# A nanobody against a Chloroflexota G domain-containing protein

Target, a G domain-containing protein from Chloroflexota (possibly a single domain of it): MTVGVVGPCGAGKSTLVAGLKKHGIQGKHIAQEHSYVPYMWKRITNPDVLVYLAVSYPVSRIRRTLNWNENEYEEQLRRLEHAREHADLVLDTNPLNEQEVLDKVLEYLSANINPEKVK

Starting nanobody (VHH): QVQLQESGGGLVQAGGSLRLSCAASGRTDSINWIAWFRQTPGKEREFVAAINPSSGETLYADSVKGRLTISRGNAKNTVSLQMNVLKPDDTAVYYCAATIIRGDSYNLYWGQGTQVTVSS

Predicted starting complex, target first:
């Protein structure tokens, strides 16, 4: 089973992938936010489960030292539109620390994904 | 080690105003942003507004632009949230939060919250 992770910059994608690996789950950070091809995530990776990590522009600014403007953020959202529409889980990360994001994704996988499919 | 204390919550009629205050103490020199979030029962906390104490830069959620204003308070390490034209939908526990940037991680430190109740 491969869990694909997409979302705008500042959403915590790499941290989630690292956390999934520590729990024996193959995760892949898919750089869909940087792609002109809306469905790249499916063509290149085609994960078994797609997780979209949502973050608002202001929270992306306060979370890390991201120095980007709202137009850059909105362009990333446009590039992510297809992935968000097809995500198995859309998780609002705005109020969450890194461990809380991991815990919610693990909870989703255990409760909502057929174990036969995750193989 | 940052402590945050909110004040100014209470009961107010729709259309009214409240001013919330947040005082930071402890290791305040490491604070990057001071922010307000709010939470209604059964929902996750949502971002409201933030200010960078060093630069004075402010950020707002789209849902509150024009009605809520974050600013530096009168005392050092204090911020205020001026809340105007309050609606019943603004009823929530309002949390002050601070971000501290250290290395590759960030920590979000929370106050205890202050209740704002807007009656119709």
């Amino acid at each position: 089973m491969t869990v694909g992770v997409v979302g705008p910059c500042g959403a915590g994608k790499s941290t989630l992938v690292a956390g999934l690996k520590k729990h024996g789950i193959q995760g892949k950070h898919i750089a869909q936010e940087h792609s002109y091809v809306p469905y790249m995530w499916k063509r290149i990776t085609n994960p078994d489960v797609l997780v979209y990590l949502a973050v608002s522009y202001p929270v992306s600014r306060i979370r890390r030292t991201l120095n980007w403007n709202e137009n850059e953020y909105e362009e990333q959202l446009r590039r992510l539109e297809h992935a968000r529409e097809h995500a198995d889980l859309v998780l609002d990360t705005n109020p969450l620390n890194e461990q809380e994001v991991l815990d919610k994704v693990l909870e989703y996988l255990s409760a909502n994904i057929n174990p036969e499919k995750v193989k | 080690q940052v402590q945050l204390q909110e004040s100014g919550g209470g009961l107010v009629q729709a259309g009214g105003s409240l001013r919330l205050s947040c005082a930071a103490s402890g290791r305040t020199d490491s604070i990057n942003w001071i922010a307000w979030f709010r939470q209604t029962p059964g929902k996750e906390r949502e971002f409201v507004a933030a200010i960078n104490p060093s630069s004075g830069e402010t950020l707002y959620a789209d849902s509150v632009k024009g009605r809520l204003t974050i600013s530096r308070g009168n005392a050092k390490n204090t911020v205020s949230l001026q809340m105007n034209v309050l609606k019943p939908d603004d009823t929530a526990v309002y949390y002050c939060a601070a971000t501290i940037i250290r290395g590759d991680s960030y920590n979000l430190y929370w106050g205890q919250g202050t209740q704002v109740t807007v009656s119709s």

The site included a target helix carrying Pro58, Val59, Arg61, Ile62 and Arg63, and a nearby loop running from Thr93 to Asn97, followed by Glu98. In the starting model, the binder's Trp33, Phe47 and Thr99 gathered around target Ile62. Binder Glu57 formed a salt bridge with target Arg61, and binder Tyr106 hydrogen-bonded to target Arg63. Nanobody residues are numbered sequentially, without an antibody numbering scheme.

Nothing was measured in the lab: every structure and outcome here was computed. Each trial was built on and compared with the current lead, the best design up to that point.

## The three CDRs and their margins

Trial 1 combined W33I in CDR1, L59E in CDR2 and L108S in CDR3, and the predicted interaction with the target was greatly weakened. Binder Trp33 had rested against target Ile62, binder Leu59 against target Pro58 and Arg61, and binder Leu108 had grazed target Asn97. The variant could not be placed reliably, so its contacts were unknown. All three substitutions removed hydrophobic surface, a plausible cause, but their effects could not be separated. The starting design remained the current lead.

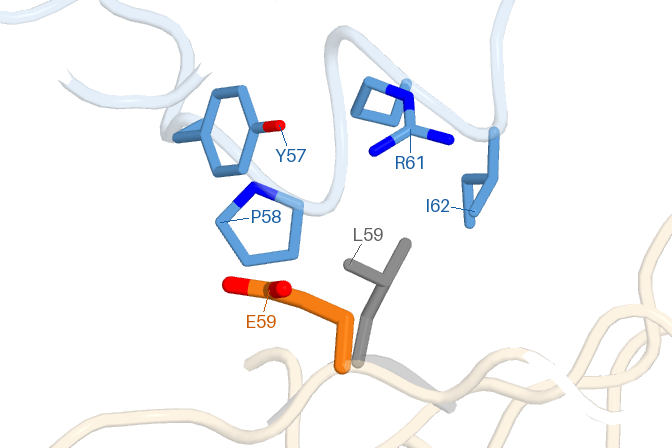
L59E in the variant laid onto the earlier pose, near target Tyr57, Pro58, Arg61 and Ile62, with the old side chain gray, the new one orange and target residues blue. Dashes in these pictures mark polar contacts in a single prediction; the text follows the consensus of the predictions, so the two can differ.

When trial 2 introduced N107T into CDR3, predicted binding improved. Neither asparagine nor threonine touched the target consistently, so the contacts did not explain the gain. Threonine's β-branched side chain may have favored a useful loop conformation. N107T was carried forward.

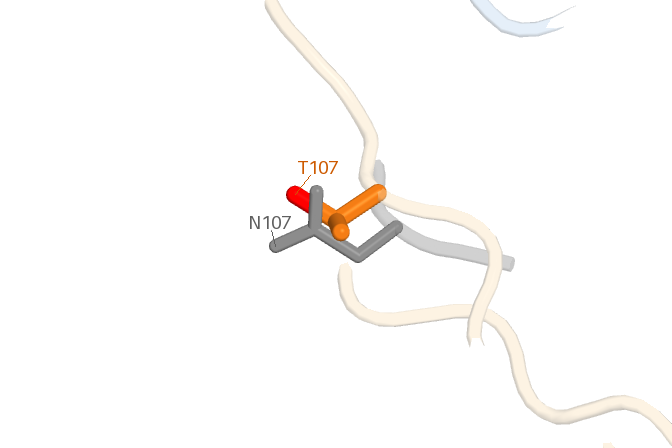
N107T, with no target residue close enough to be drawn.

In trial 3, the modelled interaction made by the A50T variant lost strength against the current lead. Ala50, in the binder's CDR2, had only brushed target Ile62. The larger threonine packed against it, but binder Phe47 lost its own contact with that residue. The added bulk may have displaced a better partner, and Ala50 was kept.

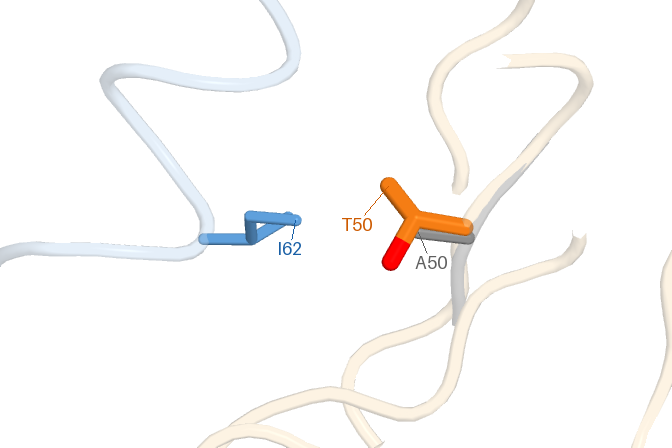
A50T beside target Ile62.

In the S105Y variant of trial 4, the predicted interaction was weakened. Serine and tyrosine at this CDR3 position both made only glancing contact with target Glu98, so the ring found no new surface to cover. Binder Trp110 gained packing on target Pro95, leaving no clear explanation for the decline. The substitution was dropped.

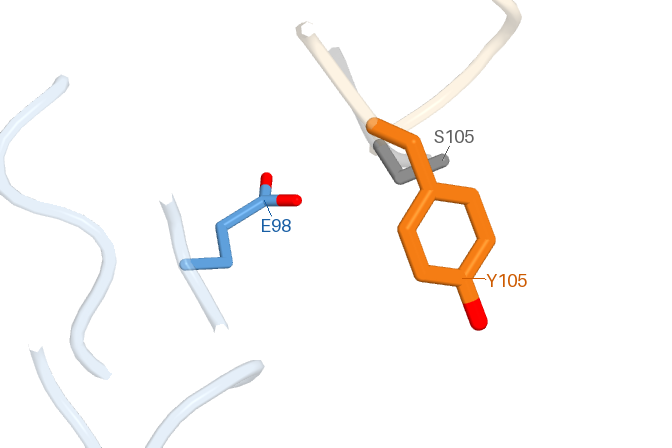
S105Y near target Glu98.

## Binder positions 99 and 108 and their surroundings

When trial 5 introduced S55D in CDR2 and L108F in CDR3, predicted binding improved. Binder position 55 had no stable target contact before or after, and Leu108 had none in the current lead. Phe108 reached both parts of the site, packing against target Ile62 and Arg63 on the helix and Pro95 and Leu96 on the loop, while its backbone hydrogen-bonded to target Asn97. Binder Tyr106 also gained packing on Asn97.

A ring spanning these largely nonpolar surfaces was the likelier source of the gain, although neither substitution was tested alone. Both were carried forward.

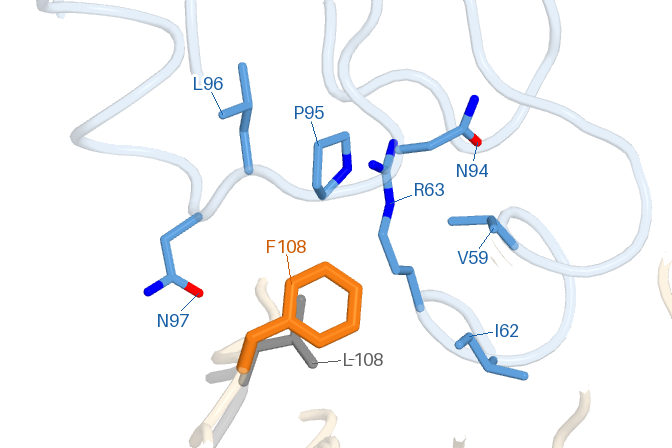
L108F among target Val59, Ile62, Arg63, Asn94, Pro95, Leu96 and Asn97.

In trial 6, the variant carrying P53T in CDR2 and T99I in CDR3 lost predicted strength against the current lead. Binder position 53 made no lasting contact as either residue. Thr99 had packed on target Ile62 and hydrogen-bonded to its backbone; isoleucine, having no hydroxyl, kept only the packing.

The changes spread further. Binder Ala50 and Leu59 gained contact with target Ile62, and binder Glu44 formed a salt bridge with target Lys104. However, binder Trp33 lost a hydrogen bond to the backbone of target Arg61, binder Ile101 left target Arg64, and binder Phe108 left target Ile62. The losses apparently outweighed the gains, and the pair was set aside.

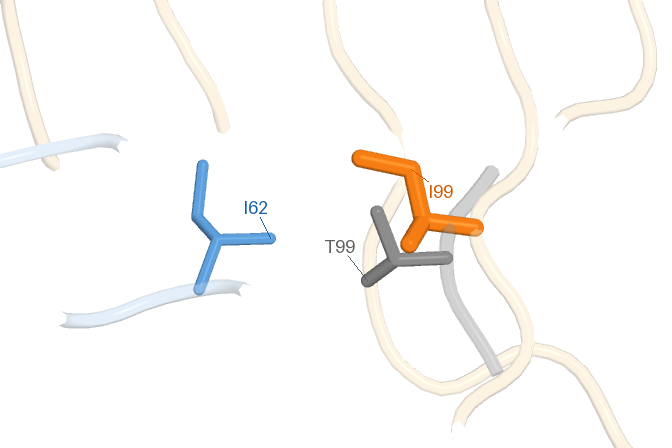
T99I beside target Ile62.

## Binder position 33 and the target helix

In the W33Q variant of trial 7, the predicted interaction was severely weakened. In the current lead, binder Trp33 covered target Ile62 and hydrogen-bonded to the backbone of target Arg61. With glutamine, no dependable binding arrangement emerged. Glutamine can donate a hydrogen bond but lacks the broad indole face, which suggested that a donor alone was insufficient. Trp33 was kept.

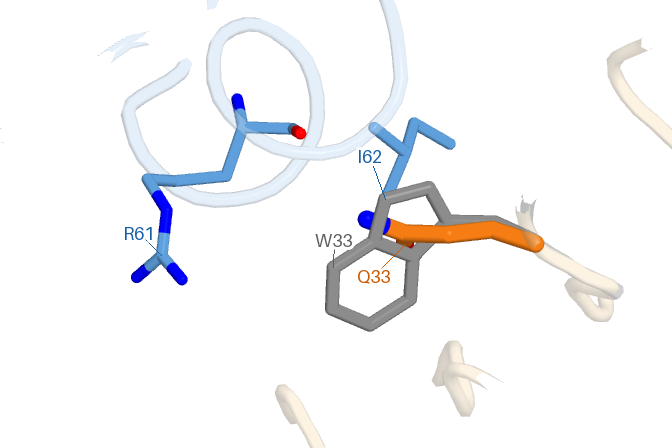
W33Q in the variant laid onto the earlier pose, near target Arg61 and Ile62.

When trial 8 introduced W33I alone, predicted binding declined sharply. The variant again had no reliable placement. Isoleucine is hydrophobic, but it is smaller than tryptophan and has no side-chain donor for the target's Arg61 backbone, so hydrophobicity alone also seemed insufficient. This substitution could by itself have accounted for the result of trial 1, and it was discarded.

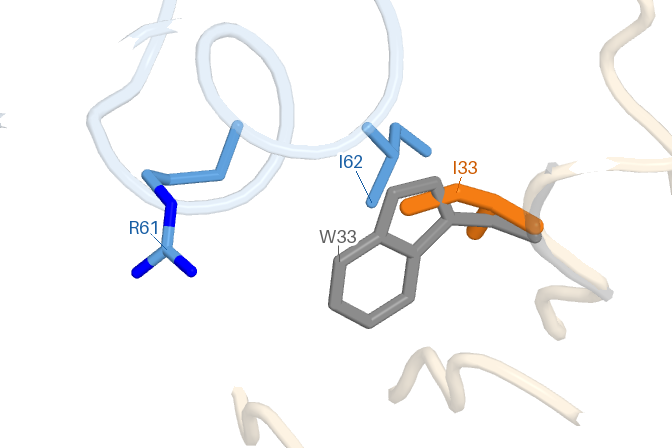
W33I in the variant laid onto the earlier pose, near target Arg61 and Ile62.

In trial 9, the modelled interaction made by the W33Y and F108I variant lost a great deal of strength. Binder Tyr33 still packed on target Ile62 but lacked the hydrogen bond to the Arg61 backbone. Binder Ile108 kept none of phenylalanine's contacts with the target's helix or loop. A new hydrogen bond from binder Asn32 to the target's Ile62 backbone evidently did not compensate. An aromatic ring at position 33 may have helped preserve a pose, but the decline could not be assigned to either substitution, and neither was kept.

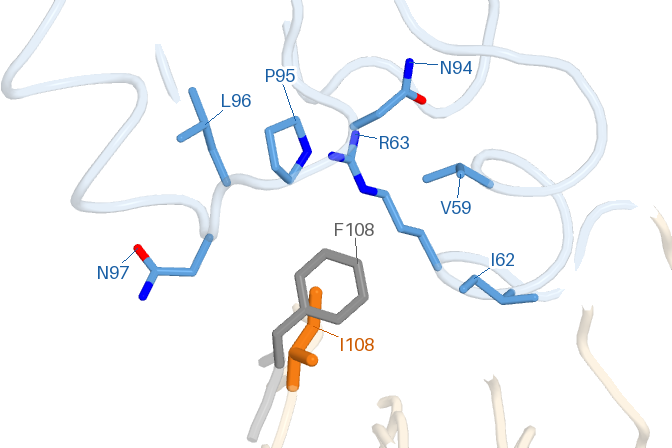
F108I with target Val59, Ile62, Arg63, Asn94, Pro95, Leu96 and Asn97.

## CDR3 between the target's helix and loop

Trial 10 paired T99I with D104S, both in CDR3, and the predicted interaction was weakened. Binder Ile99 again packed on target Ile62 without the backbone hydrogen bond. Binder Asp104 had formed a salt bridge with target Arg64, whereas the uncharged serine only skimmed target Glu98.

Binder Phe37 gained packing on target Asn94, and binder Ala50 and Leu59 on target Ile62. As in trial 6, binder Trp33 lost its hydrogen bond and Phe108 left target Ile62; this time Phe108 also lost its backbone bond to target Asn97. The repetition hinted that Ile99 and Phe108 fitted poorly together, though the missing salt bridge could also have mattered. The current lead was unchanged.

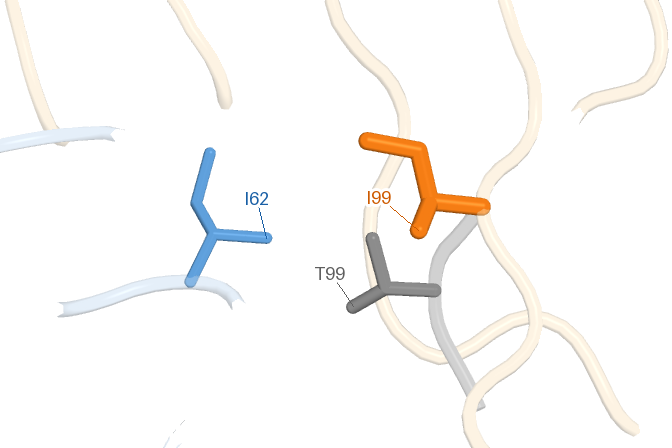
T99I next to target Ile62.

When trial 11 introduced P53T, T99I and F108L together, predicted binding improved. Binder Thr53 made no consistent contact, and Ile99 packed on target Ile62 without threonine's hydrogen bond. Binder Leu108 gave up the target's Ile62 and Arg63 but kept the packing on Pro95 and Leu96 and the backbone bond to Asn97. Binder Phe37 gained target Asn94 and binder Leu59 gained target Ile62, while Trp33's hydrogen bond and Ile101's contact with target Arg64 were lost.

This variant differed from that of trial 6 only at position 108, so leucine was favored over phenylalanine in this background. Perhaps the smaller side chain left room for Ile99 at the helix while still holding the loop. All three substitutions were carried forward.

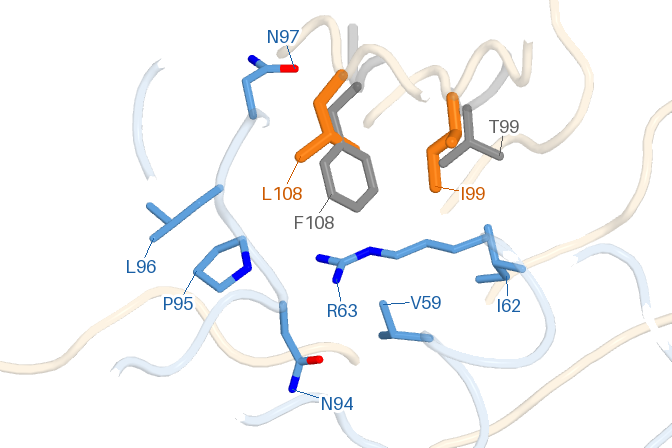
F108L and T99I among target Val59, Ile62, Arg63, Asn94, Pro95, Leu96 and Asn97.

In trial 12, the variant with E57D, I99L and I101V lost predicted strength against the current lead. The shorter Asp57 in the binder's CDR2 kept the salt bridge with target Arg61, and binder Leu99 still packed on target Ile62. Binder position 101, shortened to valine, switched from target Ile62 to Arg63. Binder Phe47 and Leu59 also lost Ile62, and binder Leu108 lost target Leu96. These conservative changes seemed collectively to loosen the hydrophobic packing, and none was adopted.

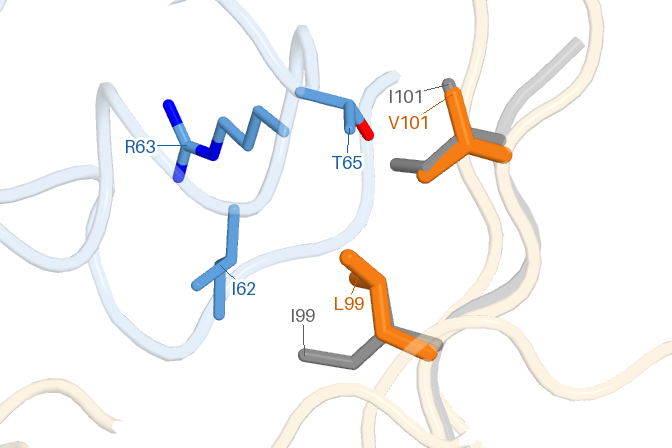
I101V and I99L near target Ile62, Arg63 and Thr65.

In the Y106F variant of trial 13, the predicted interaction was weakened. Binder Tyr106 had packed against target Arg63, Leu96, Asn97 and Glu98, with hydrogen bonds to Arg63 and the Leu96 backbone. Phenylalanine kept most of the packing but lost those bonds and the Leu96 contact, and binder Leu108 slipped off target Pro95. Since only the hydroxyl was removed, that group probably helped anchor CDR3 between helix and loop. Tyr106 was kept.

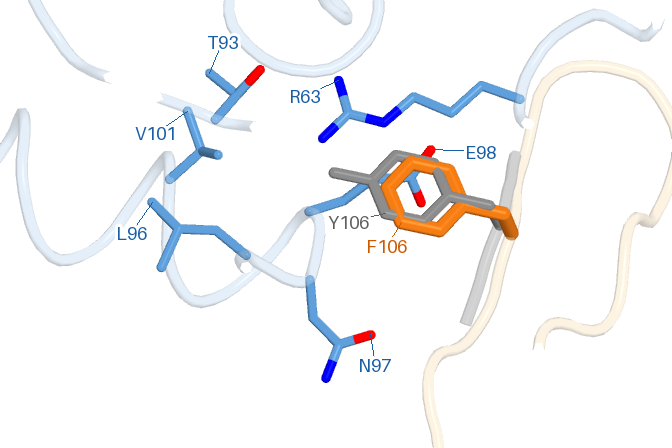
Y106F among target Arg63, Thr93, Leu96, Asn97, Glu98 and Val101.

## Side-chain size in CDR1 and CDR3

When trial 14 introduced W33I, D104H and L108S, predicted binding declined steeply. In the current lead, binder Trp33 lay against target Ile62, binder Asp104 lightly touched target Thr15 and Glu98, and binder Leu108 held the target's Pro95–Asn97 stretch. The variant yielded no trustworthy pose. W33I had been enough to cause this in trial 8, so little could be learned about the other substitutions. All were dropped.

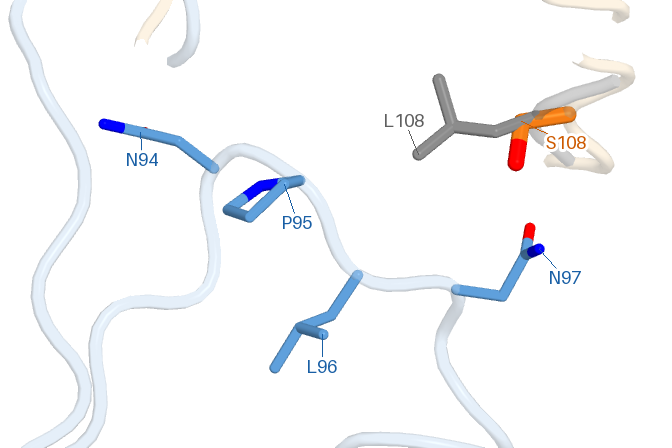
L108S in the variant laid onto the earlier pose, near target Asn94, Pro95, Leu96 and Asn97.

In trial 15, the modelled interaction made by the I101F variant lost much of its strength. Binder Ile101 had packed on target Ile62, but phenylalanine made only marginal contact with Ile62 and Arg63. Binder Ser105 also lost its hydrogen bond to target Glu98. The rigid ring probably could not fit where isoleucine had sat and disturbed CDR3. Ile101 was kept.

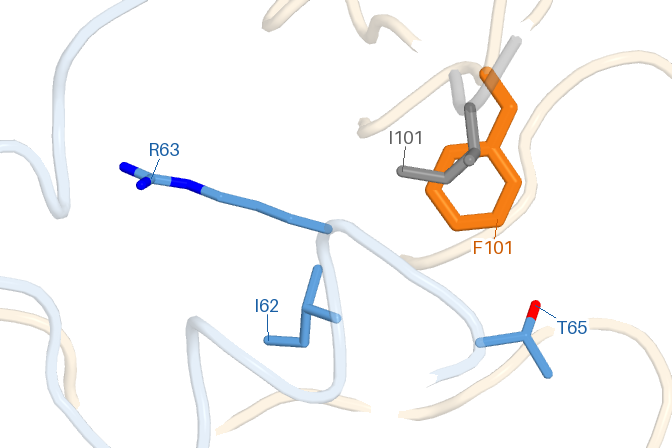
I101F near target Ile62, Arg63 and Thr65.

In the D29Y variant of trial 16, the predicted interaction was essentially preserved. Neither residue at this CDR1 position engaged the target consistently, which may explain why so large a chemical change mattered so little. The current lead stayed as it was.

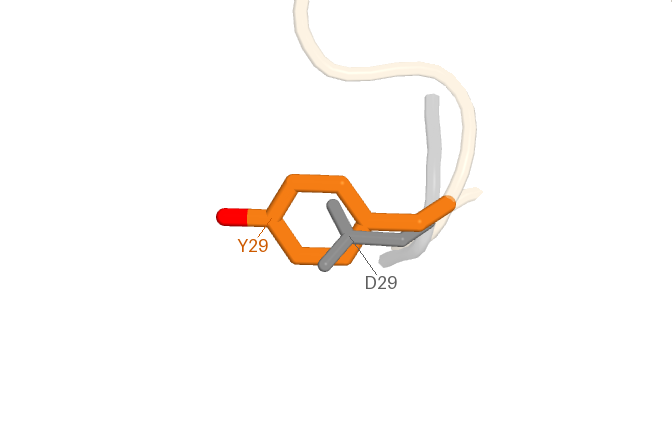
D29Y, with no target residue near enough to be drawn.

## The complete interface

The best design overall came from trial 11. It carried P53T, S55D, T99I and N107T, with position 108 back at its original leucine. Its modelled interface was confident, and its predicted binding was far better than that of the starting design.

Final nanobody: QVQLQESGGGLVQAGGSLRLSCAASGRTDSINWIAWFRQTPGKEREFVAAINTSDGETLYADSVKGRLTISRGNAKNTVSLQMNVLKPDDTAVYYCAAIIIRGDSYTLYWGQGTQVTVSS

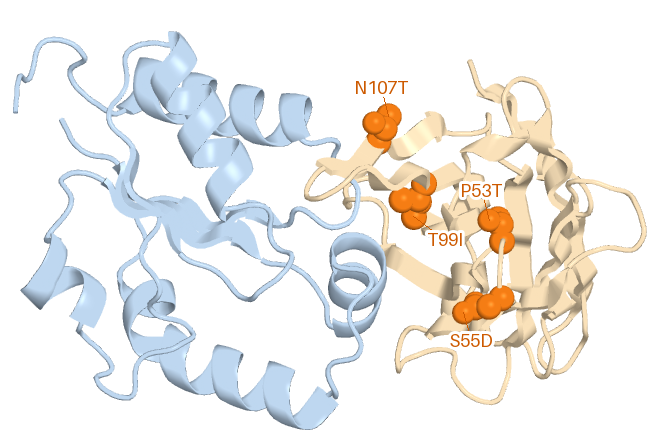
The whole final complex, with the target pale blue, the binder pale orange and side chains that differ from the start shown as orange spheres.

## What this target wants from a binder

The predictions favored a closely fitted hydrophobic cluster around target Ile62, made by binder Trp33, Phe47, Ala50, Leu59, Ile99 and Ile101. Tryptophan was preferred at 33, probably for its broad ring, since the final design lacked its hydrogen bond. Small alanine suited 50, and isoleucine suited 101. An acidic residue at binder position 57 paired with target Arg61.

At the target's loop, the predictions favored tyrosine at binder position 106, linking target Arg63 to the Leu96 backbone, and serine at 105, hydrogen-bonding to target Glu98. Binder Leu108 covered target Pro95 and Leu96, with framework residues Phe37, Arg45 and Trp110 also packing on Pro95. Positions 99 and 108 were best chosen together: phenylalanine at 108 did well alongside Thr99, but leucine did better alongside Ile99. Threonine was favored at 107 despite having no stable contact.

The predictions argued against replacing binder Trp33, removing the Tyr106 hydroxyl, or adding bulk as in A50T, I101F and S105Y. They favored side chains that fitted together around the target's helix and loop, because a new contact often came at the expense of a neighbor's.